# Mutating an antibody against nucleoid-associated protein MAE_23910

The target was the nucleoid-associated protein MAE_23910 from Microcystis aeruginosa.

Target sequence: MAQGQGFGFGLGKIKELQDAFQKAQQVQQGAKVLQEELENMEIPGQSENGLVTVYLSGNQEPRGIEIDPALLSQDLEIVAGSILEAMKVAYDASTETMRSKMEELTSGLNIPSM

Starting antibody Fv, numbered sequentially along each chain: VH: QVQLQESGPGLVKPSETLSLTCTVSGFSLNGGSSHWVRQAPGKGLEWLGVINSNGRTSYNTPFTSRLTISVDTSKNQFSLKLSSVTAADTAVYYCARTHRNALQHWGQGTLVTVSS VL: EIVLTQSPDFQSVTPKEKVTITCRASQSVLKYLHWYQQKPDQSPKLLIKHANELESGIPSRFSGSGSGTDFTLTINSLEAEDAATYYCQQSLAYPFTFGQGTKLEIK

A model of the two together, with the target as the first chain:
């Protein structure tokens, strides 16, 4: 009976699509909450010489920079390098925080891997 | 040579405000970050918060409603005020300063006892 | 909040033995993990920063290793003066957090 086989197969597909939609909604809502959490974080990154500190949020929004005046008497290469070092430290930390929290989000939703 | 020294009353009554000052010598507070850390008797280290030279602060979550950290760069000092104290706030209080995000320089610590 | 868990909580050790203390983070802290030594009635002292960089003036018997979530402090030949409590601390993000501490005693 084509109706019975097609209908039974179609109903199984509908349930699979409903389950996937519910999981997608959970991920979407969790992502919204996570974005707010990341925006409220403060992540410091400091240069090797300790003279520059860059602050990023958990989603890499620049929040501030502090430069010790002692740096300003150095060659421009050292000044620029110190700023870049601080940025890299803060960026790496912000990126890892986002990765880790996204992993928690997907793990907590029990996304099927079957 | 960097030196940090905590100062303030060693005895505070419950419900009052604990107030400490850290005086820094051998280094300018115009850059970098200044931290408060405490240790209850026989317990581990607890980070309280930080202030930058431009007044930006971040506090540990349990203390956001009671803790105020301030800085006076002209005096090379930063301060801690913890309101509404209880016996649970009895601890040695350390001021500390980072270098490359590690807490490299520490004060000697000052014991603050919260008691009637 | 990034939780740091140290192991063991306590260890009684014979002089000249190798000692290993571990620190596990609840999320990756990359290399932004630092080790401190605290003797009774003293301030903490920075031993190792950025997982494996030995601080100036610290004896070479101390070393650190690891990255991400798993870190190790090693004392290659324990001396009597090394009896202390050891803490790990992360600086990846505020709030900074400490491990609960590992107390070493001499047998």
């Amino acid at each position: 009976m084509a109706q019975g086989q097609g209908f039974g197969f179609g109903l199984g597909k509908i349930k699979e699509l409903q389950d996937a939609f519910q999981k997608a909604q959970q991920v979407q809502q969790g992502a919204k909450v996570l974005q707010e959490e990341l925006e409220n974080m403060e992540i410091p990154g400091q240069s090797e010489n300790g003279l520059v500190t860059v602050y990023l949020s958990g989603n890499q929004e620049p929040r501030g920079i502090e430069i010790d005046p002692a740096l300003l008497s150095q060659d421009l290469e050292i000044v620029a390098g110190s700023i870049l070092e601080a940025m890299k430290v803060a960026y790496d930390a912000s990126t890892e925080t986002m990765r880790s929290k996204m992993e928690e989000l997907t793990s907590g939703l029990n996304i099927p891997s079957m | 040579q960097v030196q940090l020294q905590e100062s303030g009353p060693g005895l505070v009554k419950p419900s009052e405000t604990l107030s400490l000052t850290c005086t820094v010598s051998g280094f300018s507070l115009n850059g970098g970050s200044s931290h408060w850390v405490r240790q209850a008797p026989g317990k581990g280290l607890e980070w309280l918060g930080v202030i930058n030279s431009n007044g930006r602060t971040s506090y540990n979550t349990p203390f956001t409603s009671r803790l105020t950290i301030s800085v006076d760069t002209s005096k090379n000092q930063f301060s801690l005020k913890l309101s509404s104290v209880t016996a649970a706030d009895t601890a040695v209080y350390y001021c500390a300063r980072t270098h490359r995000n590690a807490l490299q320089h520490w004060g000697q610590g000052t014991l603050v006892t919260v008691s009637s | 909040e990034i939780v740091l868990t140290q192991s063991p909580d306590f260890q009684s050790v014979t002089p000249k033995e190798k000692v290993t203390i571990t620190c596990r983070a609840s999320q990756s802290v990359l290399k932004y993990l630092h080790w401190y030594q605290q003797k009774p009635d003293q301030s903490p002292k920075l031993l190792i920063k950025h997982a494996n960089e030995l601080e100036s003036g610290i004896p070479s018997r101390f070393s650190g290793s690891g990255s991400g979530t798993d870190f190790t402090l090693t004392i290659n030949s324990l001396e009597a003066e090394d009896a202390a409590t050891y803490y790990c601390q992360q600086s990846l993000a505020y709030p900074f957090t400490f491990g609960q501490g590992t107390k070493l005693e001499i047998k």

All structures and binding outcomes here were predicted by computer, and none was measured.

## Variant 1: S to R at light position 28

Changing S to R at light position 28 left predicted binding essentially unchanged. The serine, in CDR-L1, had rested against E96 on a target helix. Arginine kept that contact and added a salt bridge. Exposed charge pairs often gain little over their interactions with water, which may be why this one made no clear difference. The starting design remained the current lead.

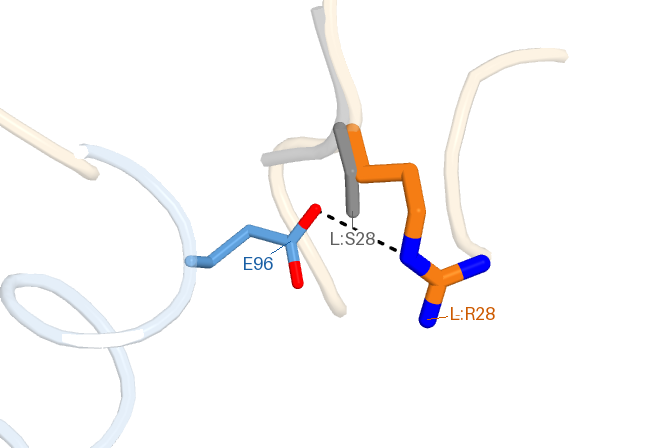
S to R at light position 28, with the old side chain in gray, the new one in orange and target E96 in blue. Dashes in these pictures mark polar contacts in a single prediction; the discussion ignores those that don't recur across predictions.

## Variant 2: S to A at heavy position 33

Predicted binding was about the same after an S to A mutation at heavy position 33, in CDR-H1. Both small side chains only grazed Y55 on a target strand, so the serine hydroxyl probably contributed little. The mutation was not kept.

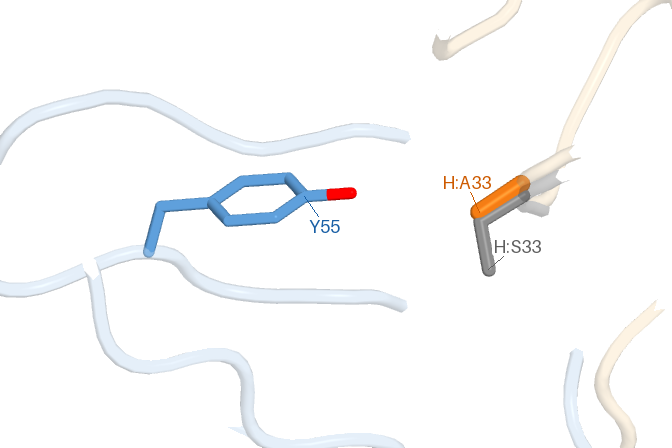
S to A at heavy position 33, shown with target Y55.

## Variant 3: N to Y at heavy position 54

In CDR-H2, N to Y at heavy position 54 had no clear effect on predicted binding. Asparagine had hardly reached target E66, whereas the larger tyrosine lay against it. An aromatic ring may have had little to gain beside a charged side chain, and the asparagine stayed.

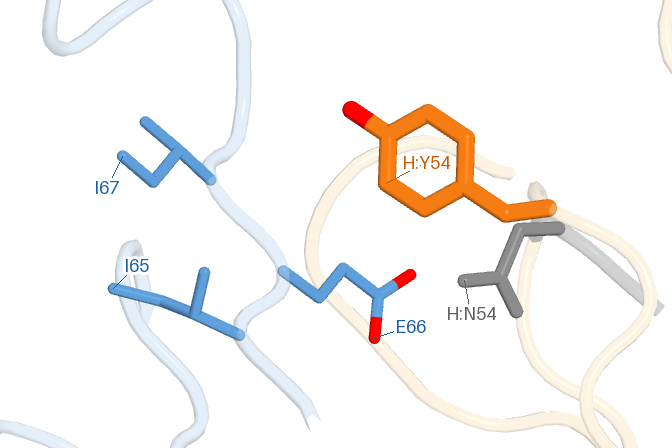
N to Y at heavy position 54, near target I65, E66 and I67.

## Variant 4: L to F at light position 30

With L to F at light position 30, predicted binding held roughly steady. The CDR-L1 leucine had touched both D92 and E96 on the target helix, while phenylalanine kept only E96. Elsewhere, the backbone of heavy G31 gained a hydrogen bond to target D68. These changes may have been minor or offset each other, and the mutation was set aside.

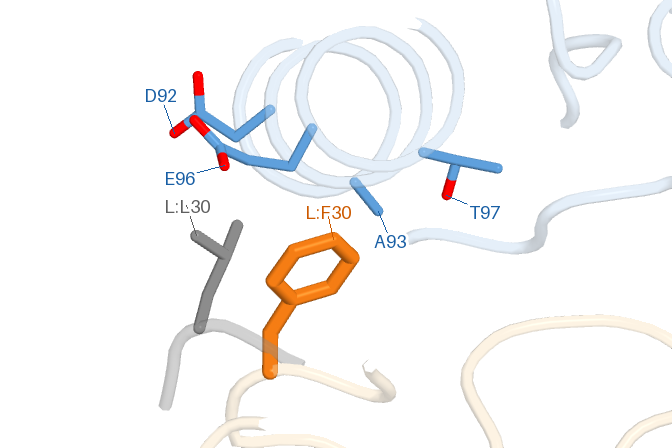
L to F at light position 30, alongside target D92, A93, E96 and T97.

## Variant 5: R to P at heavy position 100

Mutating R to P at heavy position 100 improved predicted binding, and this variant became the current lead. The CDR-H3 arginine had formed a salt bridge with target E48 and a backbone hydrogen bond to target Q46. Proline gave up both and settled against Q46. Heavy N101 also lost its hydrogen bond to the backbone of target P44, while heavy R56 gained contact with target Y55.

With several polar interactions gone, the contacts alone did not explain the result. Proline restricts the backbone, so one possibility is that it held the loop in a shape suited to this surface.

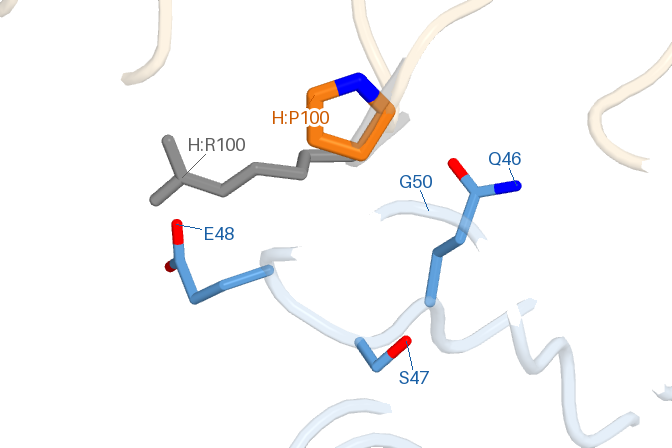
R to P at heavy position 100, with target Q46, S47, E48 and G50.

## Variant 6: R to I at heavy position 56

Predicted binding was reduced by R to I at heavy position 56. This CDR-H2 arginine had made a salt bridge with target E42, leaned on Y55 and hydrogen-bonded to the backbone of R63. Isoleucine managed only a glancing contact with E42. The site apparently needed reach and polar groups that a short hydrocarbon could not supply, so the arginine was retained.

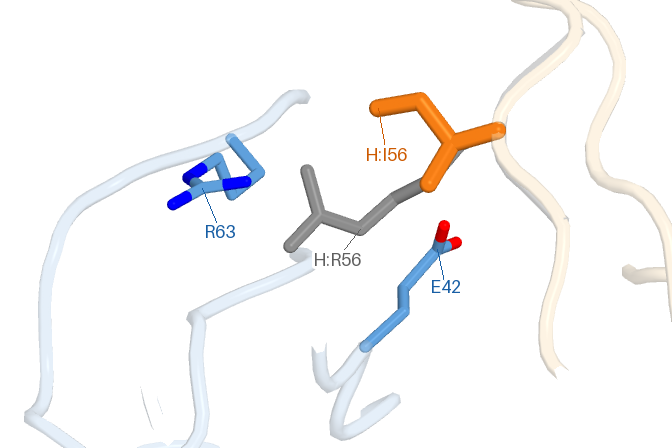
R to I at heavy position 56, with target E42 and R63 and the earlier binder superimposed on the new pose.

## Variant 7: N to E at heavy position 30

An N to E mutation at heavy position 30 made little difference to predicted binding and was not adopted. The CDR-H1 asparagine had sat against P69 in a target loop. Glutamate lost that contact and brought its negative charge close to target D68. That looked unfavorable, but water around the loop may have softened the repulsion.

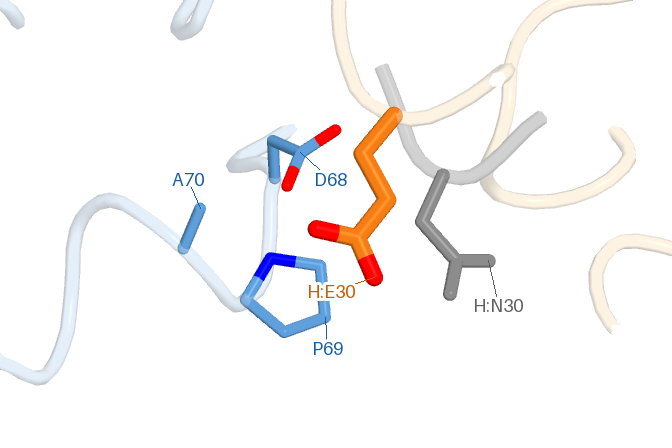
N to E at heavy position 30, beside target D68, P69 and A70.

## Variant 8: L to H at light position 92

Swapping L to H at light position 92, in CDR-L3, reduced predicted binding. Leucine had rested on target A93. Histidine kept that contact, reached target E96, and hydrogen-bonded to T97 and the backbone of A93. Those bonds may not have repaid the cost of stripping water from a polar ring. The current lead kept its leucine.

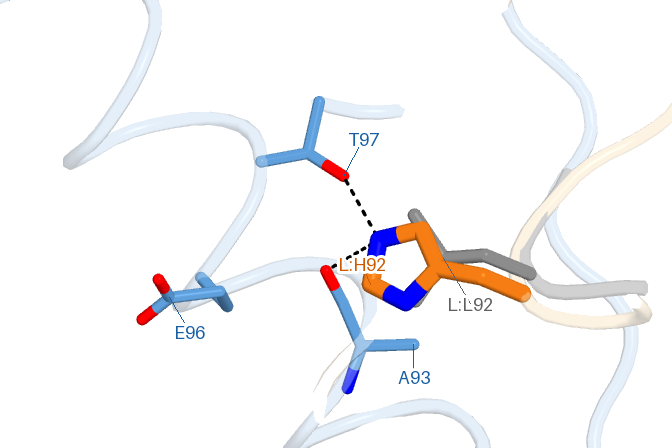
L to H at light position 92, facing target A93, E96 and T97.

## Variant 9: T to N at heavy position 57

T to N at heavy position 57 left predicted binding much as it was. Both residues made only marginal contact with target E42 from CDR-H2, so exchanging one small polar side chain for another probably altered little at the interface. Threonine stayed.

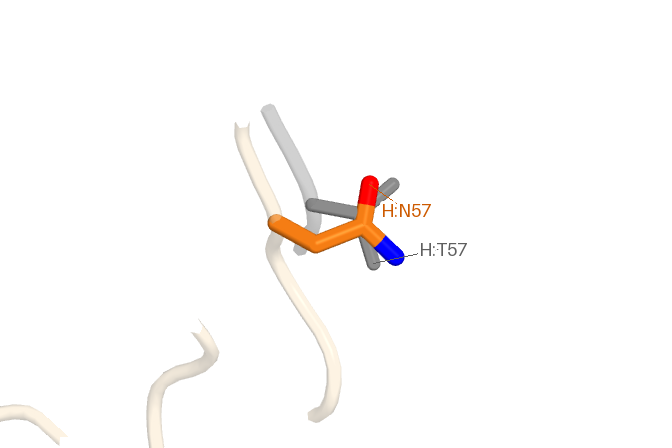
T to N at heavy position 57, with no target residue near enough to show.

## Variant 10: L to M at light position 92

Predicted binding was effectively unchanged by L to M at light position 92. Methionine preserved the leucine's contact with target A93 and extended to E96 and T97, while heavy P100 picked up contact with target E48. A nonpolar chain seemed acceptable here, although the cost of ordering flexible methionine may have cancelled its wider reach. It was not carried forward.

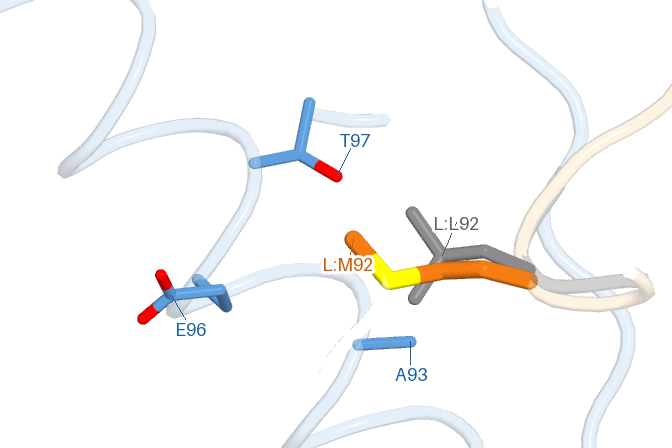
L to M at light position 92, shown with target A93, E96 and T97.

## Variant 11: S to E at heavy position 33

The S to E mutation at heavy position 33 improved predicted binding and joined heavy P100 in the current lead. Serine had lacked any consistent target contact, but glutamate hydrogen-bonded to target Y55. Since alanine had made no difference in the starting design, the likely advantage was a hydrogen-bond acceptor on a chain long enough to reach the tyrosine.

Other shifts may also have mattered. Target E66 gained a hydrogen bond from the backbone of heavy G32, while losing one from heavy N52 and its contact with heavy N54. Heavy P100 came to rest against target E48.

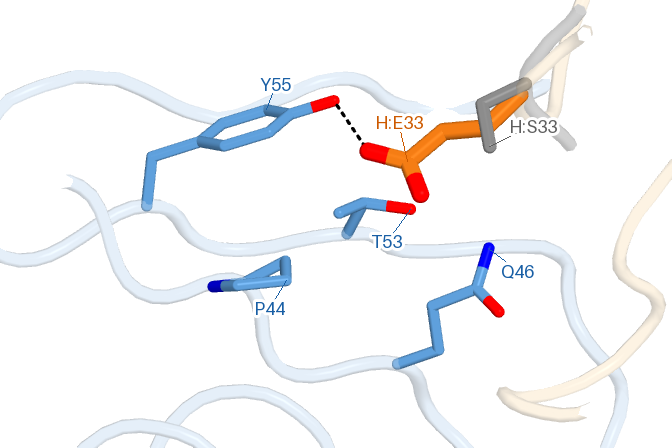
S to E at heavy position 33, among target P44, Q46, T53 and Y55.

## Variant 12: S to K at heavy position 58

Reduced predicted binding followed S to K at heavy position 58, and the mutation was dropped. The CDR-H2 serine had just brushed target E42. Lysine formed no salt bridge with that glutamate and only skimmed target N40 instead. It may have added bulk and charge without finding a partner.

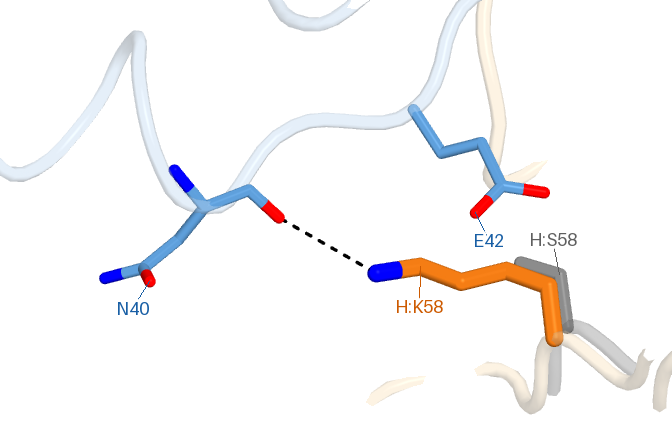
S to K at heavy position 58, near target N40 and E42.

## Variant 13: L to I at light position 92

Predicted binding improved with L to I at light position 92, which entered the current lead alongside heavy E33 and P100. Both isomers sat against target A93, so the contacts offered no explanation. Isoleucine branches closer to the backbone and may have fitted the helix or steadied CDR-L3 better. That reading also suited the earlier variants, in which flexible methionine was neutral and polar histidine unfavorable.

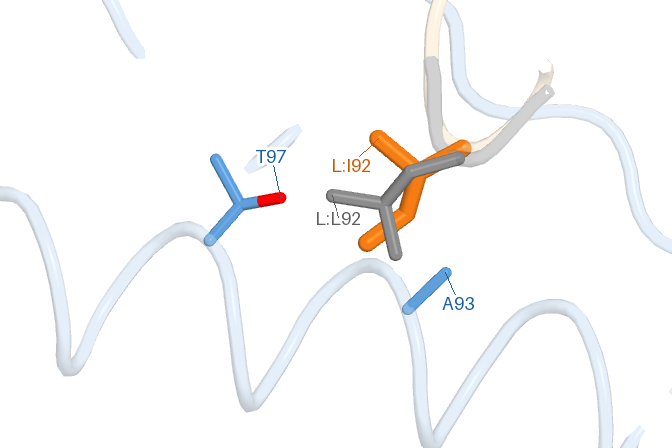
L to I at light position 92, next to target A93 and T97.

## Variant 14: Y to N at light position 94

Changing Y to N at light position 94 reduced predicted binding. The CDR-L3 tyrosine had lain against target E42 and P44, with a hydrogen bond joining its backbone to that of E42. Asparagine kept the backbone bond and the P44 contact, but traded packing against E42 for another hydrogen bond. The broad aromatic surface was probably worth more than that bond, and tyrosine was retained.

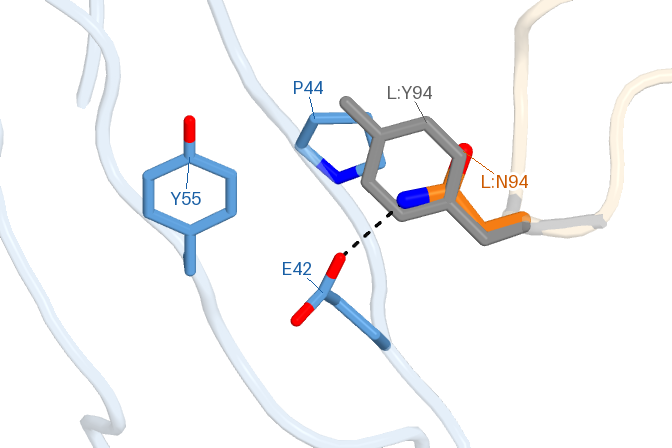
Y to N at light position 94, with target E42, P44 and Y55.

## Variant 15: A to V at light position 93

There was no clear change in predicted binding from A to V at light position 93. The CDR-L3 alanine had lightly touched the target from M41 through P44, and valine made firmer contact with I43. The added hydrophobic contact was perhaps too small to matter, and the current lead stayed as it was.

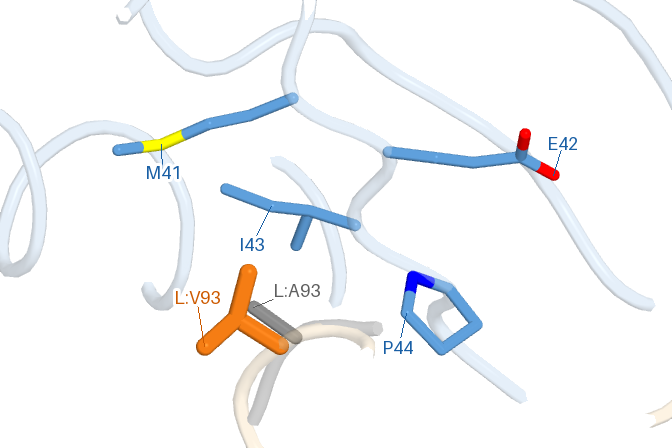
A to V at light position 93, along target M41, E42, I43 and P44.

## Variant 16: S to D at heavy position 58

With S to D at heavy position 58, predicted binding was reduced. Where serine had scarcely met target E42, aspartate placed a second negative charge nearby. Repulsion plausibly outweighed the packing that heavy E33 gained against target Y55. Because lysine had also hurt, this position seemed to prefer a small, neutral residue to either charge. Serine stayed.

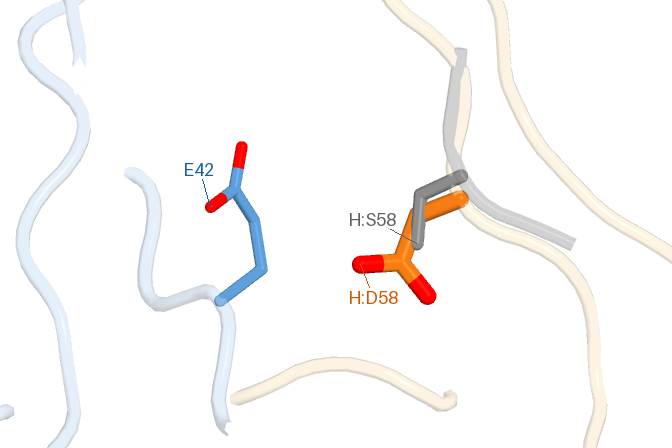
S to D at heavy position 58, beside target E42.

## Variant 17: L to S at light position 30

L to S at light position 30 left predicted binding about level and was not kept. Serine retained the leucine's contact with target E96 but lost D92. Elsewhere, heavy E33 gained packing against target Y55 and light Y32 against target A93, while heavy R56 lost its packing against target R63. As phenylalanine had also been tolerated, side-chain size appeared to matter little here.

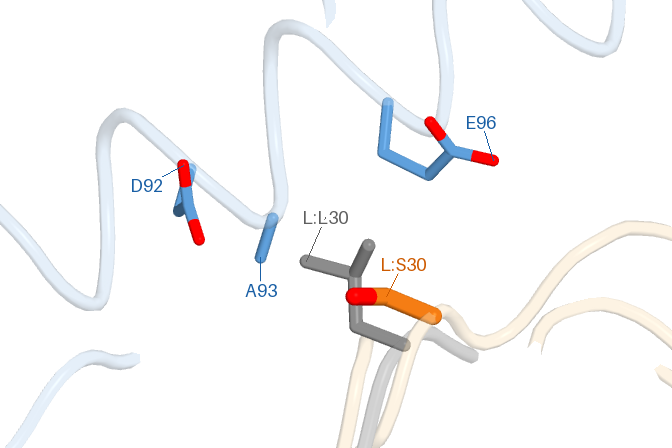
L to S at light position 30, shown with target D92, A93 and E96.

## The final design and what the target wants

The best design was variant 13, which combined R to P at heavy position 100, S to E at heavy position 33 and L to I at light position 92. Its predicted binding was greatly improved over the start, and confidence in its modelled interface was moderate.

Final sequence: VH: QVQLQESGPGLVKPSETLSLTCTVSGFSLNGGESHWVRQAPGKGLEWLGVINSNGRTSYNTPFTSRLTISVDTSKNQFSLKLSSVTAADTAVYYCARTHPNALQHWGQGTLVTVSS VL: EIVLTQSPDFQSVTPKEKVTITCRASQSVLKYLHWYQQKPDQSPKLLIKHANELESGIPSRFSGSGSGTDFTLTINSLEAEDAATYYCQQSIAYPFTFGQGTKLEIK

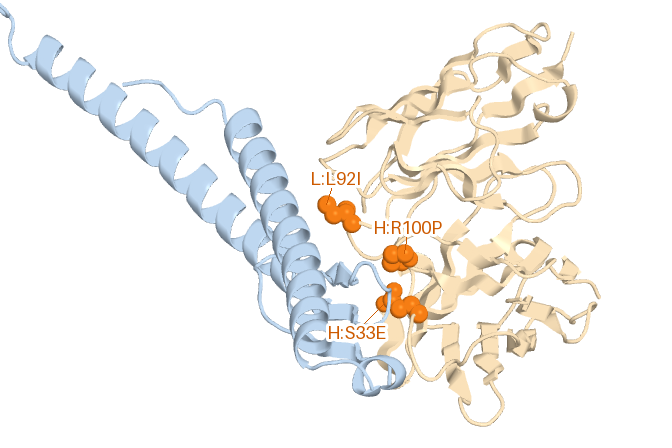
The whole final complex, with the target in pale blue, the binder in pale orange and side chains that differ from the start as orange spheres.

On the heavy chain, the predictions favored long polar side chains that reached the target's strands: heavy E33 to hydrogen-bond with target Y55, and heavy R56 to engage target E42, Y55 and R63. They also favored proline over arginine at heavy position 100, against target Q46 and E48. Heavy G32, N52 and S53 gathered around target E66, and heavy N101 bonded to target Q46, although these binder positions were never varied.

On the light chain, the predictions favored well-shaped packing surfaces, with branched, nonpolar light I92 on target A93 and aromatic light Y94 across target E42 and P44. The mutations tried in CDR-L1 made little difference.

The predictions argued against a short hydrophobic replacement for heavy R56, either charge at heavy position 58, and exchanging the packing residues at light positions 92 and 94 for polar ones, even when that added hydrogen bonds.